Designing a minibinder against a cupin from Betaproteobacteria

This site on a cupin from Betaproteobacteria poses a problem of matching surfaces. Its strands present aliphatic and aromatic side chains, with polar and charged groups nearby. A binder has to cover that mixed surface while compensating any polar group it takes away from water. The structures and binding effects described here are all computed, and none has been measured.

Target sequence: MTTQGFVASHAKDARFERGLRSFFEYRDLGIHEATQGRVAAHVIRAAGGAAFLSQPHLHRTAFQLVYVLKGWIEFEYEGQGVVRLEAGSCVYQPPGIRHQELGHSDNVELFEVVLPGDFKTEEVSSVNP

Starting binder, 64 residues: MSSMSSSSLLEALAELAQQIIRVFANATNDEQRDRAIEEPIRILQNFVRRVFGDDGDDGDEAEQ

The binder meets the site with two helices. The first lies along the target's Phe63, Leu65 and Tyr67, and the second runs from Lys70 past Leu29 and Ile31 to Arg38. Each candidate carries one edit and is compared with the best design so far.

What happens when the binder's Phe47, in the second helix, is changed to Met? Predicted binding is much weaker. Phe47 rests against the target's Leu115, whereas the Met candidate cannot be placed reliably on the target. A broad, rigid ring may give support that a flexible chain does not.

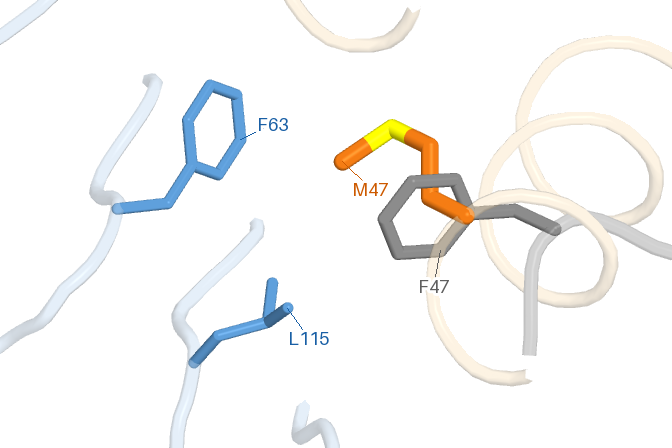
Phe47 to Met near the target's Phe63 and Leu115, with the old side chain gray, the new one orange and target residues blue. The close-ups each come from a single predicted structure, whose polar contacts are dashed; the text follows the consensus of the predictions, so the two can differ.

How does Ile41 to His, on the same helix, fare? This candidate is predicted to bind far worse. Ile41 nestles among the target's Val7, Ser9, Leu29 and Ile31, and with His the model finds no dependable binding arrangement. A polar ring probably suits this mostly hydrocarbon patch poorly.

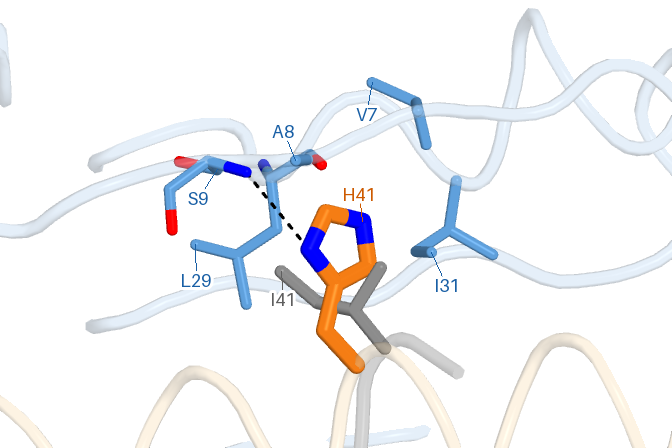
Ile41 to His, with the target's Val7, Ser9, Leu29 and Ile31.

One turn further along, what does Gln45 to Leu do? Predicted binding is stronger. Gln45 forms a hydrogen bond to the backbone of the target's Gly5, and Leu trades this for contact with Phe6 and Ile31. Covering these nonpolar side chains seems worth more than a bond that water can also supply. The edit is kept, making this the best design so far.

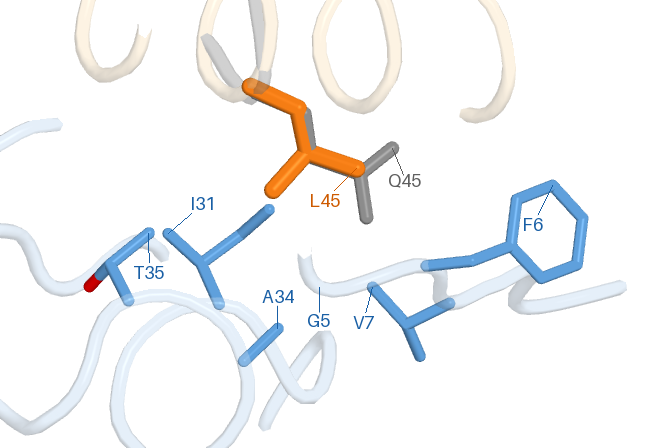
Gln45 to Leu, with the target's Gly5, Phe6 and Ile31.

What follows from Asp54 to Leu, in a binder loop? The candidate is predicted to bind worse, so Asp stays. Neither side chain makes lasting contact with the target. The binder's Leu45 loses its contact with the target's Phe6, but the contacts offer no clear explanation.

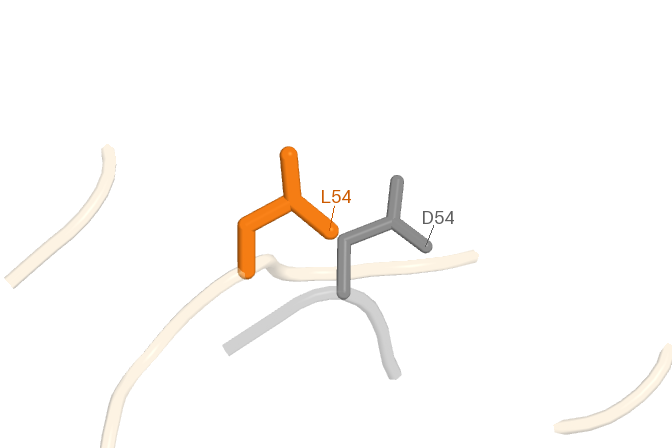
Asp54 to Leu, with the old binder laid onto the new pose and no target residue close enough to draw.

What is the effect of Ile41 to Lys? Predicted binding is weaker. In the best design so far, Ile41 touches the target's Val7, Ser9 and Ile31, while Lys touches Leu29 and Ile31. The binder's Glu38 also loses its hydrogen bond to the target's His10, and Leu45 parts from Phe6. Together with His, this suggests that the patch disfavors polar or charged side chains.

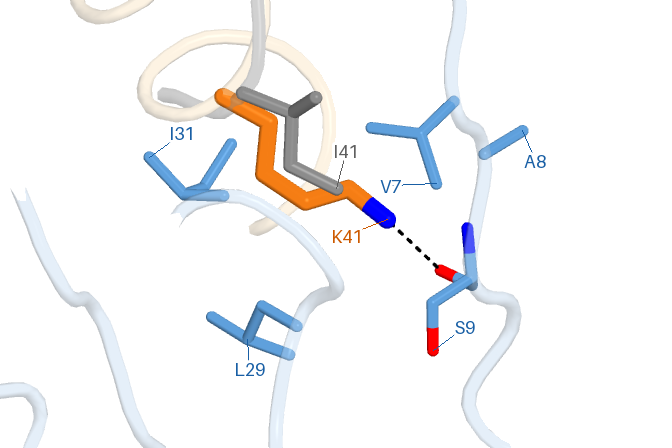
Ile41 to Lys, with the target's Val7, Ser9, Leu29 and Ile31.

How does the design respond to Pro40 to Ala, within the second helix? It is predicted to bind much better. Both residues touch the target's Phe111, so no new partner explains the gain. Proline lacks the backbone NH needed for a helical hydrogen bond, and Ala probably allows a steadier helix. The best design so far now carries both Ala40 and Leu45.

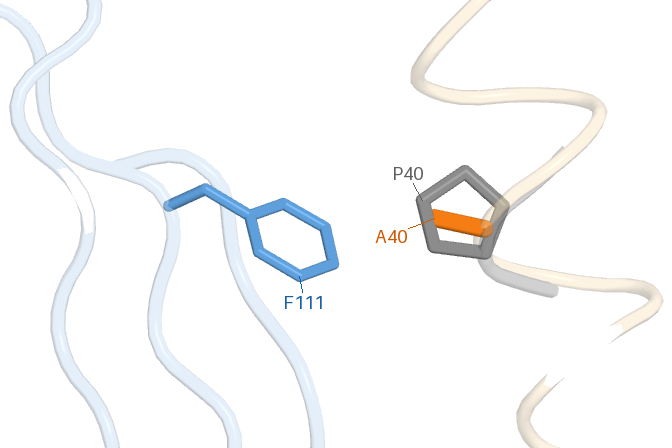
Pro40 to Ala, with the target's Phe111.

In the first helix, what comes of Phe24 to Val? Predicted binding is far weaker. Phe24 spans the target's Tyr67, Leu69 and Phe111, but Val reaches only Tyr67. The binder's Ile21 also loses Tyr67, while its Ala17 gains Phe63 and its Ile37 gains Phe111. Val appears too short to fill the space, and its branching near the backbone also suits helices less well.

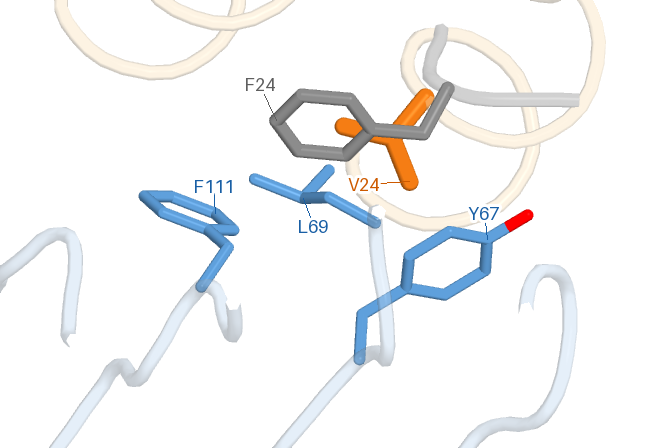
Phe24 to Val, with the target's Tyr67, Leu69 and Phe111.

Where does Ile37 to Tyr, in the second helix, leave the design? It is predicted to bind worse. Ile37 lies against the target's Leu29 and Val43. Tyr keeps Val43, gives up Leu29, reaches Leu69 and Phe111, and forms a hydrogen bond to Glu109. However, the salt bridge from the binder's Asp30 to the target's Lys70 disappears. The bulky ring may gain its contacts by disturbing the fit nearby.

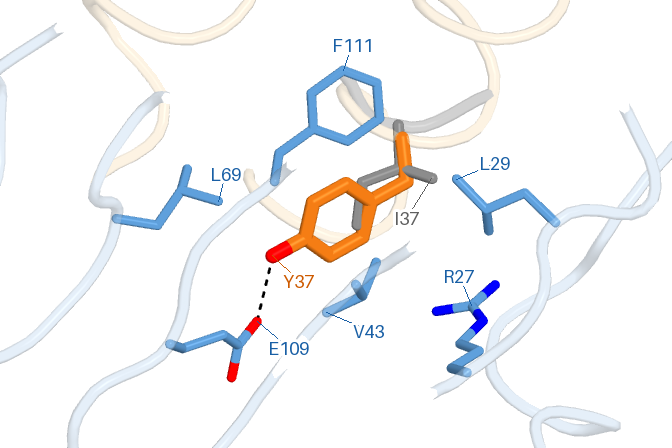
Ile37 to Tyr, with the target's Leu29, Val43, Leu69, Glu109 and Phe111.

What about Val48 to Asn, late in that helix? Predicted binding is about the same, and Val stays. Val48 meets the target's Thr35 and Val39, whereas Asn meets only Thr35, and the binder's Leu45 picks up Val7. This spot may be open enough to water to accept a small polar group.

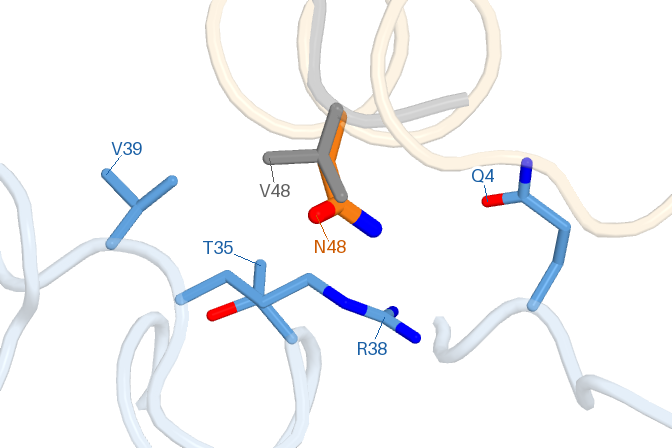
Val48 to Asn, with the target's Thr35 and Val39.

How does Ile20 to Leu, in the first helix, compare? The candidate is predicted to bind about as well, and is not carried forward. Both isomers contact the target's Leu65 and Phe111, suggesting that nonpolar bulk matters more here than where the chain branches.

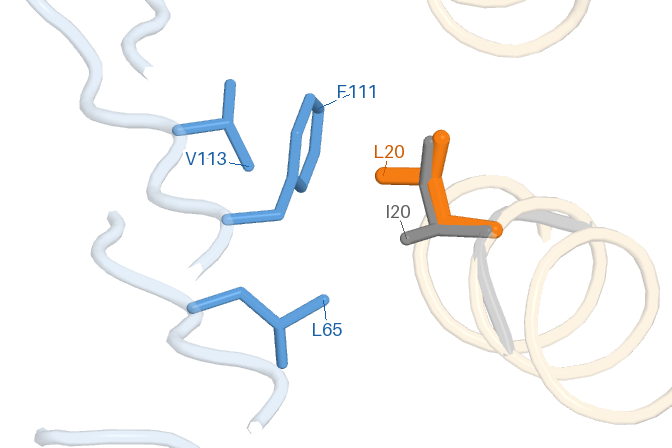
Ile20 to Leu, with the target's Leu65 and Phe111.

What does Ile41 to Met bring? Predicted binding is essentially unchanged, so Ile remains. Met keeps the target's Val7, Ser9, Leu29 and Ile31 and adds Ala8. Elsewhere, the binder's Ile37 gains Phe111, while its Leu44 loses Ile31 and its Leu45 loses Phe6. Set beside His and Lys, Met suggests that this position needs nonpolar character but allows some freedom of shape.

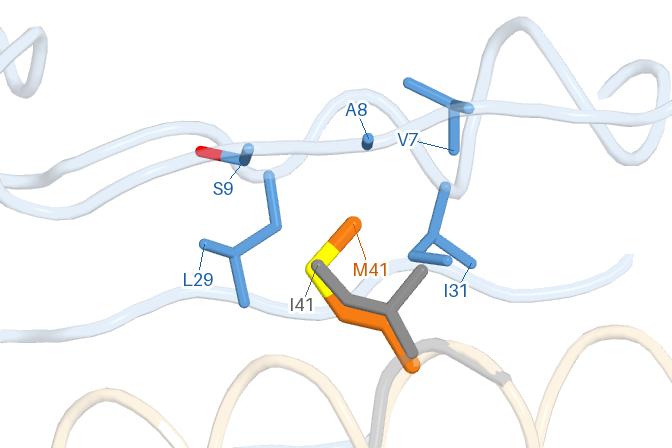
Ile41 to Met, with the target's Val7, Ala8, Ser9, Leu29 and Ile31.

How does Phe24 to Leu turn out? There is little change in predicted binding, and Phe is retained. Leu loses the target's Leu69 but holds both Tyr67 and Phe111. The binder's Ile37 gains Phe111 and its Leu45 gains Val7, while its Ile20 loses Leu65. Since Val misses Phe111 and fares far worse, reach seems to matter more than an aromatic ring.

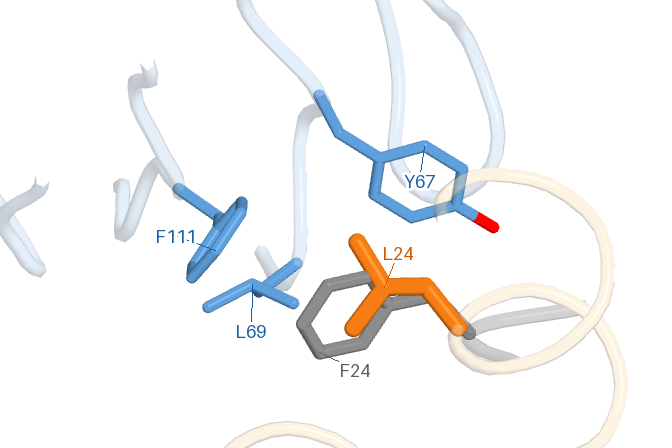
Phe24 to Leu, with the target's Tyr67, Leu69 and Phe111.

What results from Asp58 to Glu, in a binder loop? Predicted binding stays level, and the edit is set aside. Neither residue engages the target consistently, and the longer side chain carries the same negative charge.

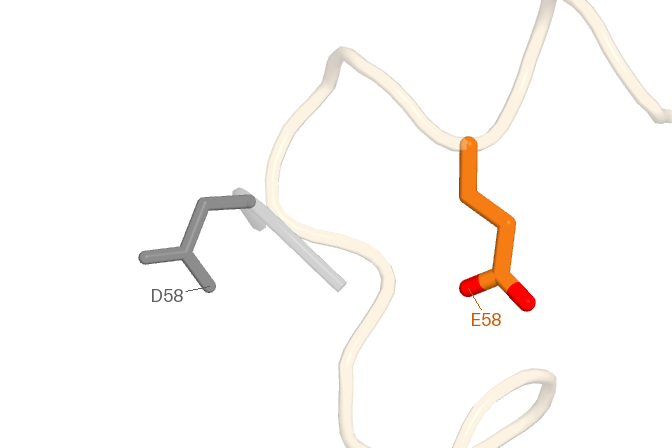
Asp58 to Glu, with the old binder laid onto the new pose and no target residue near enough to show.

What does Ala25 to Lys do in the first helix? The candidate is predicted to bind much as before, so Ala stays. Either residue only grazes the target's Tyr67, and the charged end of Lys can probably remain in water.

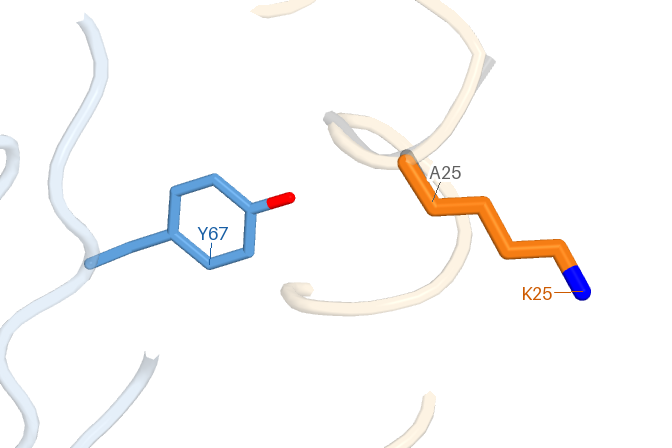
Ala25 to Lys, with the target's Tyr67.

And what of Ala25 to Val? Predicted binding is again similar, and the edit is not kept. Val, like Ala, just brushes the target's Tyr67, while the binder's Leu45 gains Val7. With charged and nonpolar replacements both tolerated, this position appears peripheral.

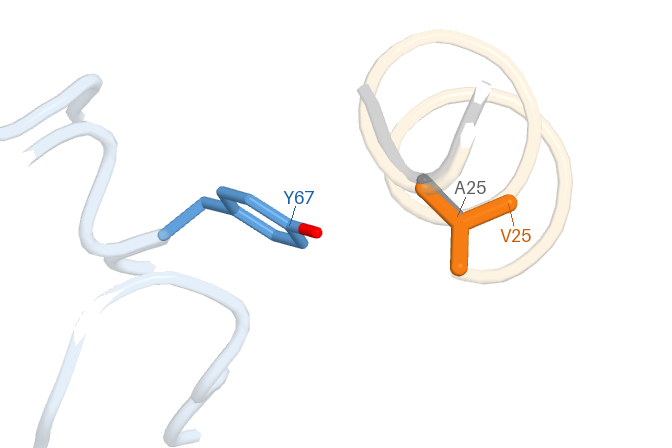
Ala25 to Val, with the target's Tyr67.

What happens with Leu44 to Lys, in the second helix? This candidate is predicted to bind far worse. Leu44 sits against the target's Ile31 and Val113, and with Lys no trustworthy placement emerges. Burying a charge among these hydrocarbon side chains is the likely cost.

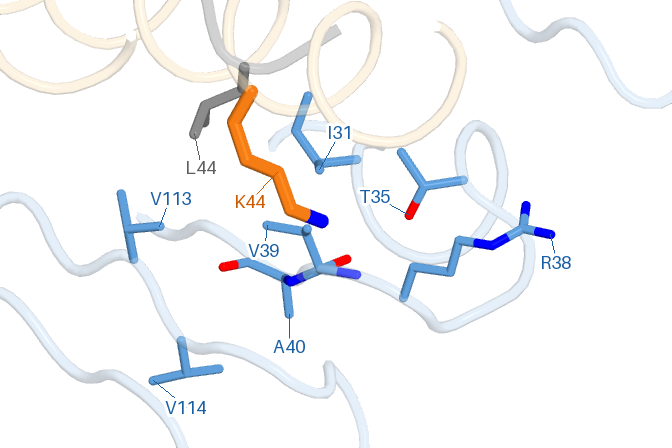
Leu44 to Lys, with the variant laid onto the earlier design's pose near the target's Ile31 and Val113.

The best design overall carries Gln45 to Leu and Pro40 to Ala. It is predicted to bind far better than the starting binder, and its interface is modelled with confidence.

Final sequence: MSSMSSSSLLEALAELAQQIIRVFANATNDEQRDRAIEEAIRILLNFVRRVFGDDGDDGDEAEQ

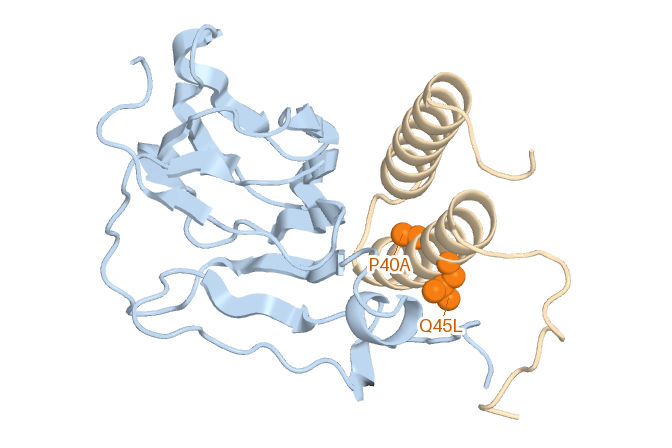
The final complex, with the target pale blue, the binder pale orange and the side chains that differ from the start as orange spheres.

For this target, the predictions favor two helices presenting a largely nonpolar face. On the first, binder position 24 needs Phe or Leu to span the target's Tyr67 and Phe111, and position 20 accepts Ile or Leu against Leu65 and Phe111. On the second, they favor Ile at 37, Ala at 40, Ile or Met at 41, Leu at 44 and 45, and Phe at 47. The binder's Asp30 and Glu38 make polar links to the target's Lys70 and His10, though neither is tested by an edit of its own. Positions 25, 48 and 58 tolerate the replacements tried.

The predictions argue against polar or charged side chains at binder position 41, Lys at 44, proline at 40, Val at 24, Tyr at 37 and Met at 47. They also disfavor Leu at loop position 54, so added hydrophobicity is best placed where it meets a nonpolar partner on the target and fits the space available.